The target was the PH domain of inactive phospholipase C-like protein 1 from Rattus norvegicus.

Target sequence: SFMQAGCELKKVRPNSRIYNRFFTLDTDLQALRWEPSKKDLEKAKLDISAIKEIRLGKNTETFRNNGLADQICEDCAFSILHGENYESLDLVANSADVANIWVSGLRYLVS

Starting antibody Fv, numbered sequentially along each chain: VH: QVQLVQSGAEVKKPGASVKVSCKASGYSFIHYFMHWVRQAPGQGLEWMGYILLSHDYTKYNEKFRGKATMTSDTSASTAYMELSSLRSDDTAVYYCARDDGYNSGLYYWGQGTTVTVSS VL: DIVMTQSPSTLSASVGDRVTITCKASQDVFLSLAWYQQKPGKAPKLLISDADTLQSGVPSRFSGSGSGTEFTLTISSLQPDDFATYFCQQSRNFPWTFGQGTKLEIK

All structures and binding outcomes here were computed, and no measurement stands behind them.

## Step 1: heavy S104D

The heavy S104D variant's predicted grip on the target was far tighter than before. The starting design could not be placed reliably on the target, so the serine had no contacts to compare. The new aspartate, in CDR-H3, formed a salt bridge with target R21, hydrogen-bonded to the backbone and side chain of target N20, and lay against target Y19. A carboxylate can pair with arginine while also accepting hydrogen bonds, which probably gave the loop an anchor on this strand. The variant became the current lead.

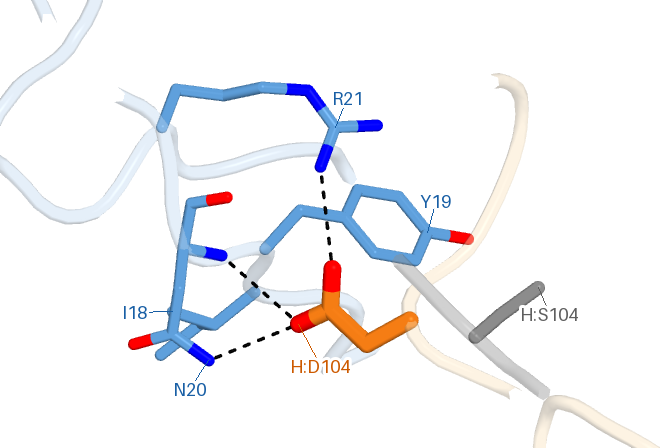
Heavy S104D beside target I18, Y19, N20 and R21, with the old side chain in gray, the new one in orange and target residues in blue. Here and below, any dashes link polar atoms that lie close in one sampled model; only those that persist from model to model count as bonds in the text.

## Step 2: heavy H31N+Y32D

When heavy H31N+Y32D was introduced, the computed verdict for binding was severe impairment. In the current lead's CDR-H1, heavy H31 hydrogen-bonded to target E35 and rested against target L41, while heavy Y32 covered target P36. After the replacements, no dependable binding arrangement emerged. Losing a ring against proline and bringing an acid near target E35 were both plausible causes, but the effects of the two replacements could not be separated. Neither was kept.

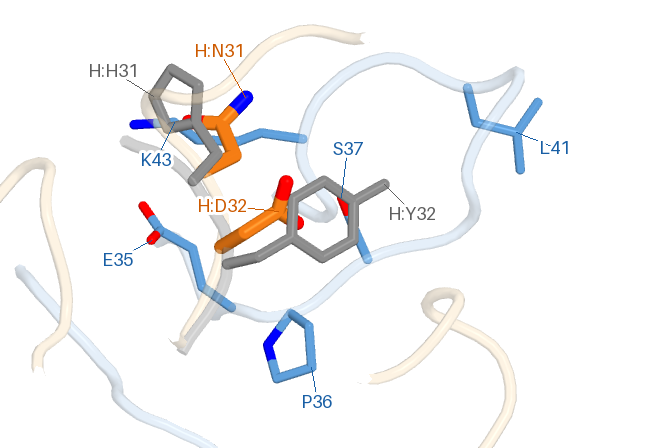
Heavy H31N+Y32D with target E35, P36, S37 and L41.

## Step 3: heavy D99E+Y102D

The heavy D99E+Y102D variant's affinity was estimated to be far higher than that of the current lead. Both CDR-H3 positions kept a partner, heavy E99 lying against target P36 and heavy D102 against target K38. The backbone hydrogen bonds from heavy Y102 to target R21 and from heavy G101 to target K38 disappeared, while the unchanged heavy D100 gained a salt bridge with target K38.

A more acidic loop probably suited this lysine, and the longer glutamate may have fitted better against the proline. Neither replacement could be credited alone, and both were carried forward in the new lead.

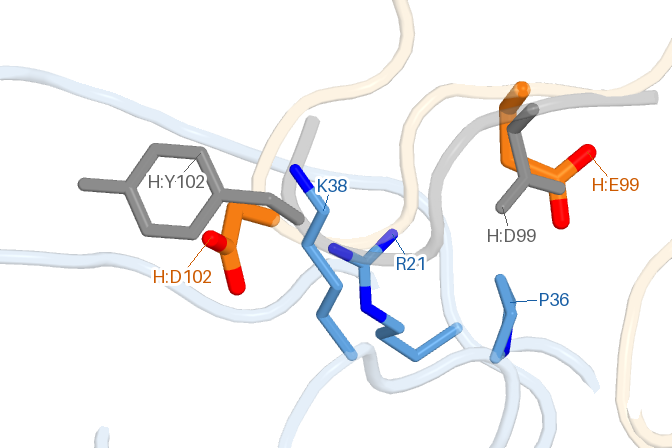
Heavy D99E+Y102D with target R21, P36 and K38.

## Step 4: heavy Y32F

Heavy Y32F was modeled next, and it appeared to leave binding essentially unaffected. The CDR-H1 tyrosine had contacted target P36 and hydrogen-bonded to the backbone of target S37. Phenylalanine lost that bond but still touched both residues. This suggested that the ring mattered more than its hydroxyl, in keeping with step 2, where the ring had been removed. The current lead kept its tyrosine.

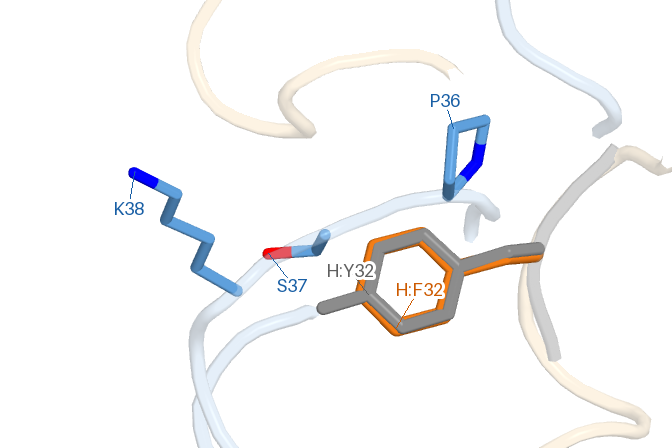
Heavy Y32F beside target P36, S37 and K38.

## Step 5: heavy E99A

For heavy E99A, the predicted direction of binding was downward. The CDR-H3 glutamate had leaned on target P36, as had the aspartate before it, whereas alanine made no lasting contact with the target. A methyl group was probably too short to reach the proline, and the loop's reduced negative charge may also have counted. Heavy E99 was retained.

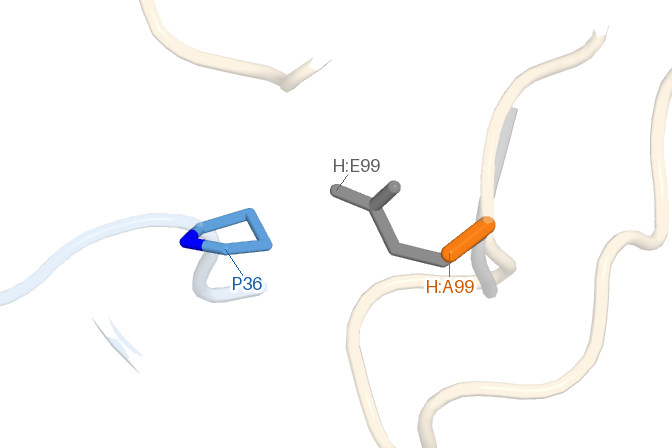
Heavy E99A next to target P36.

## Step 6: light L31N+S32L

The light L31N+S32L form of the binder was predicted to grip the target less tightly. In CDR-L1, light L31 had rested on target S16, and light S32 had hydrogen-bonded to the backbone of target I18. The new asparagine bonded to the backbone of target S16 and touched target L68, while the new leucine met target K10 and gave up the serine's bond.

The effects spread further. Heavy D104 lost its salt bridge with target R21 and its contact with target Y19, and heavy K59 no longer lay against target E8. New contacts, including heavy L52 with target E35 and light F30 with target K10, apparently did not compensate. Extra bulk at light position 32 may have shifted the interface, though it was not tested alone. The pair was dropped.

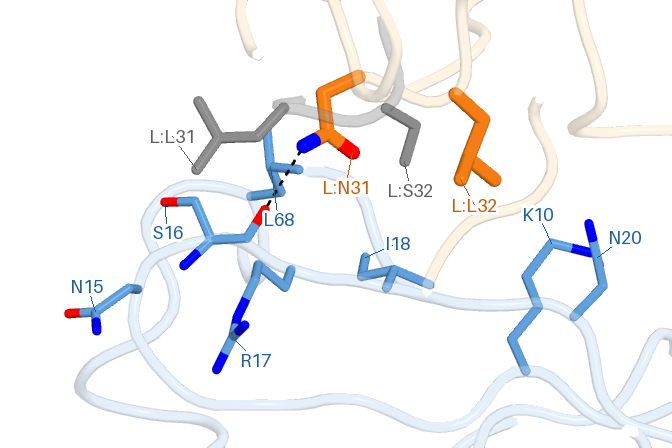
Light L31N+S32L with target K10, S16, I18 and L68.

## Step 7: light F30L+F94Y

The light F30L+F94Y variant's computed grip was about as tight as before. Light F30 in CDR-L1 had sat against target L68, Q71 and I72, and leucine covered a similar patch, trading target I72 for I18. In CDR-L3, light F94 had touched target N20, whereas tyrosine contacted and hydrogen-bonded to target E8. Light R92 also moved its side chain away from target K10 and bonded to the backbone of target Q71. Both replacements may have been tolerated, or their effects may have cancelled. The current lead was unchanged.

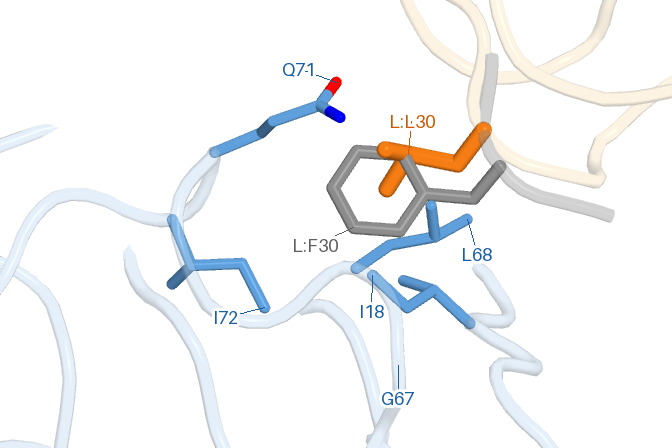
Light F30L among target I18, L68, Q71 and I72.

## Step 8: heavy L52N

With heavy L52N in place, the predicted verdict was a large impairment of binding. The CDR-H2 leucine had been seated against target F22. The variant docked differently, with the asparagine only grazing target I18. Asparagine is close to leucine in size but polar, so the likely loss was a hydrophobic contact that had helped set the binder's orientation. The leucine stayed.

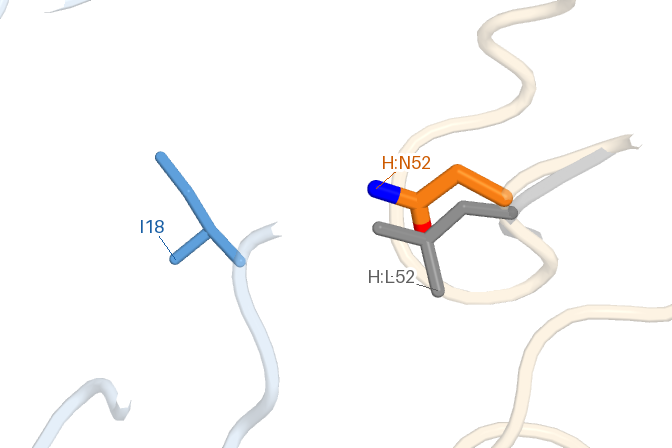
Heavy L52N near target I18, with the old binder laid onto the new pose.

## Step 9: heavy S54D

The affinity of the heavy S54D variant was estimated to be far below that of the current lead. The serine, in CDR-H2, had hydrogen-bonded to target E35, and with aspartate there the binder had no trustworthy placement. A hydroxyl can donate a hydrogen bond to glutamate, whereas a second carboxylate would be expected to repel it. The replacement was set aside.

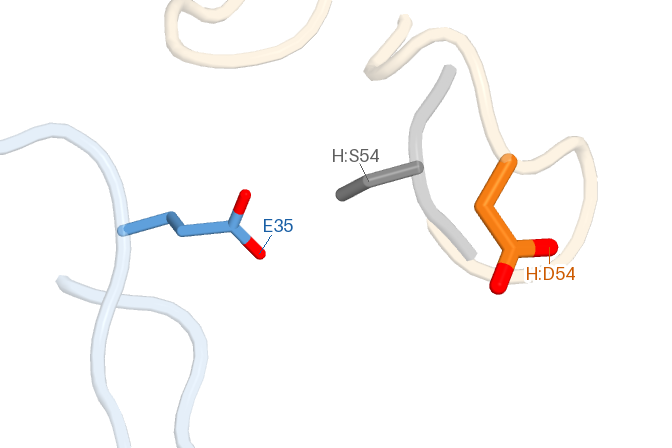
Heavy S54D beside target E35, with the variant laid onto the earlier design's pose.

## Step 10: heavy Y50L

Modeling of heavy Y50L suggested that binding was largely unaffected. The CDR-H2 tyrosine had hydrogen-bonded to target E8, and leucine made no consistent target contact. That bond therefore seemed dispensable, perhaps because heavy Y57 and heavy K59 also engaged the same glutamate. With no predicted gain, the replacement was not adopted.

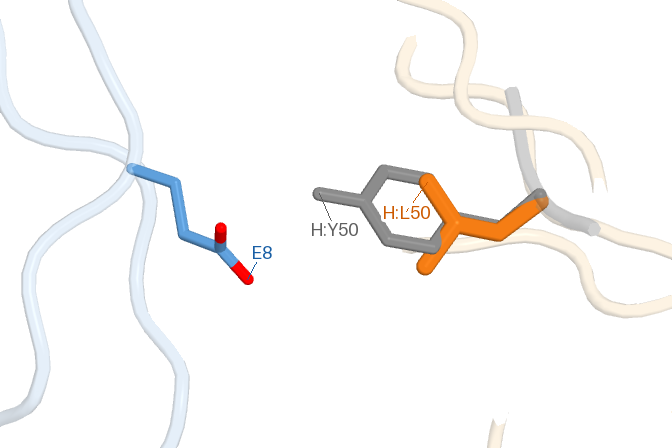
Heavy Y50L next to target E8.

## Step 11: light W96H

Computed binding moved downward with light W96H. Tryptophan and histidine at this CDR-L3 position each only brushed target N20, so their direct contacts did not explain the result. Elsewhere, heavy F33 lost its contact with target F22, and heavy K59 lost its salt bridge with target E8. The large ring may have supported the neighboring heavy-chain loops, and it remained in the current lead.

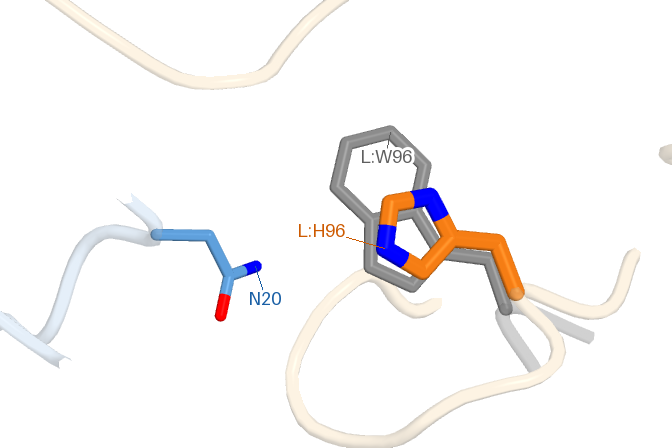
Light W96H near target N20.

## Step 12: heavy H31R+H55K

The heavy H31R+H55K form was predicted to grip the target about as tightly as the current lead. In CDR-H1, arginine turned the histidine's hydrogen bond with target E35 into a salt bridge and stayed against target L41. In CDR-H2, lysine kept the contacts with target F22 and T24 but lost the hydrogen bond to target E35. Heavy Y57 also lost its bond to target E8. The new charge pair may simply have offset these losses. Both histidines were retained.

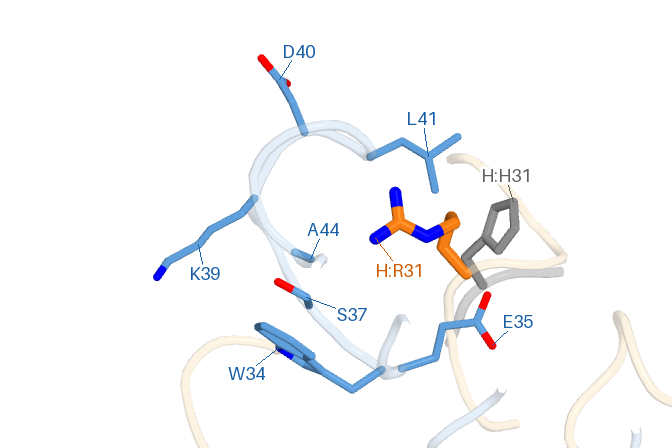
Heavy H31R with target E35, S37, D40 and L41.

## Step 13: heavy D104Y

The heavy D104Y variant's modeled grip was far looser than before. The aspartate had tied CDR-H3 to target Y19, N20 and R21, and with tyrosine the binder's position became uncertain. The starting serine had likewise given no reliable placement. Since a small and a large neutral side chain both fell short, the site appeared to favor a compact, negatively charged one. Heavy D104 was kept.

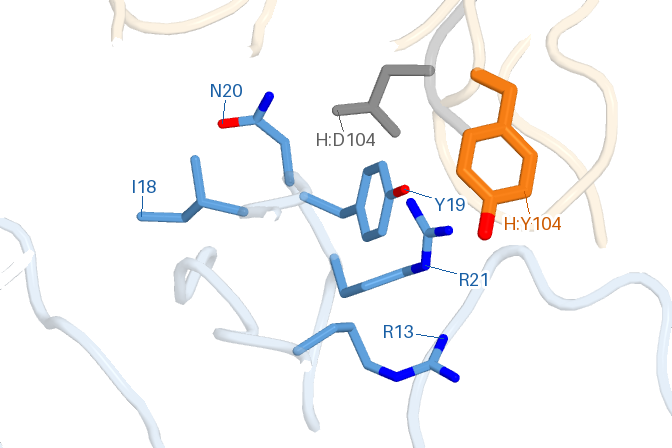
Heavy D104Y beside target Y19, N20 and R21, with the variant laid onto the earlier design's pose.

## Step 14: light R92F

On introducing light R92F, the computed verdict for binding was improvement. The CDR-L3 arginine had held its positive charge close to that of target K10. Phenylalanine preserved the backbone hydrogen bond and the contact with that lysine and also reached target I18, while light N93 gained a hydrogen bond to target K10. Relief of repulsion and a better nonpolar fit probably both contributed. This variant became the current lead.

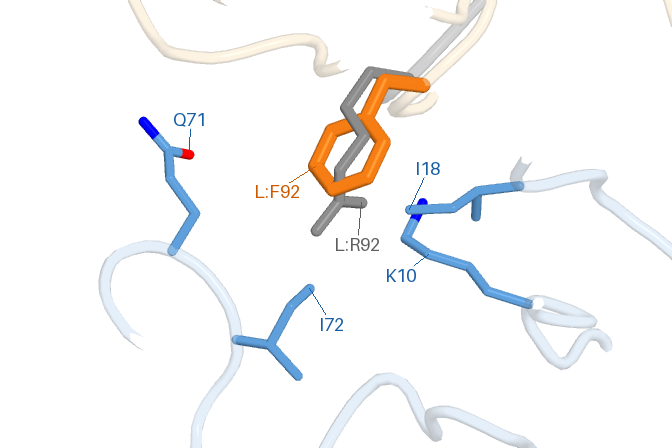
Light R92F with target K10, I18, Q71 and I72.

## Step 15: light S32R+F92Y

The light S32R+F92Y variant's affinity was estimated to be far lower than that of the current lead. Light R32 kept the serine's hydrogen bond to the backbone of target I18 and pressed against target I18 and Y19. Light Y92 reproduced the phenylalanine's contacts with target K10 and I18, and heavy G101 regained its backbone bond with target K38.

These contacts did not account for the decline. A bulky cation may have been unwelcome near target K10, which leucine at the same position had touched in step 6, but a cost from the tyrosine hydroxyl could not be excluded. Neither replacement was kept.

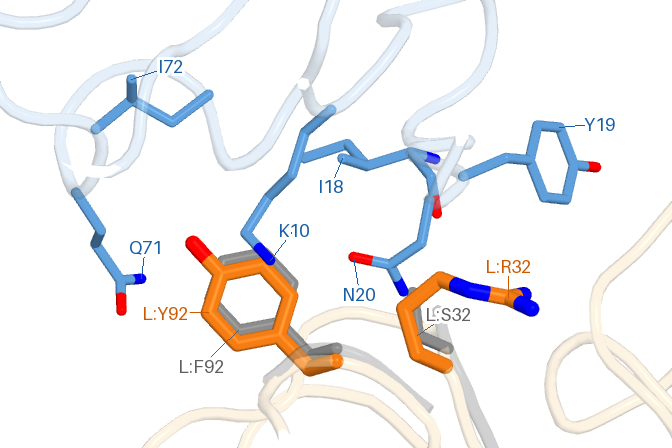
Light S32R+F92Y with target K10, I18, Y19 and N20.

## The final design

The best design overall carried heavy D99E+Y102D+S104D and light R92F. It was predicted to bind far better than the start, with a confidently modeled interface.

Final sequences: VH: QVQLVQSGAEVKKPGASVKVSCKASGYSFIHYFMHWVRQAPGQGLEWMGYILLSHDYTKYNEKFRGKATMTSDTSASTAYMELSSLRSDDTAVYYCAREDGDNDGLYYWGQGTTVTVSS VL: DIVMTQSPSTLSASVGDRVTITCKASQDVFLSLAWYQQKPGKAPKLLISDADTLQSGVPSRFSGSGSGTEFTLTISSLQPDDFATYFCQQSFNFPWTFGQGTKLEIK

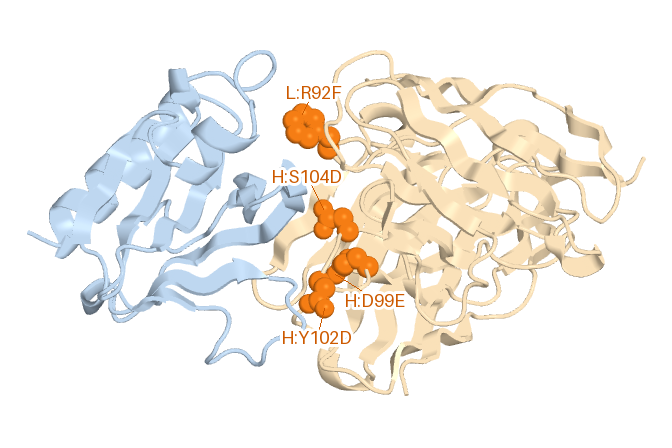
The whole final complex, with the target in pale blue, the binder in pale orange and the side chains that differ from the start as orange spheres.

## What the predictions favored

Above all, the predictions favored an acidic CDR-H3 facing target R21 and K38. Aspartate at heavy 104 had the clearest support. Heavy E99 and D102 helped as a pair, with the former reaching target P36, and in the final complex heavy D100 and D102 both formed salt bridges with target K38.

Around target F22, E35 and P36, the preference was for nonpolar surfaces and hydrogen-bond donors: a hydrophobic side chain at heavy 52, serine rather than an acid at heavy 54, and probably an aromatic ring at heavy 32. The hydrogen bonds from heavy Y32 and Y50 each appeared optional, and adding positive charge at heavy 31 and 55 together brought no gain.

On the light chain, the models favored phenylalanine over arginine at position 92, against target K10 and I18, and tryptophan at position 96, apparently as indirect support. A small residue at light 32 looked safest, although larger ones were tried only alongside other replacements.

The changes to avoid, by these predictions, were removing the acid at heavy 104, trimming heavy 99 to alanine, making heavy 52 polar, and placing a like charge beside target E35 or K10.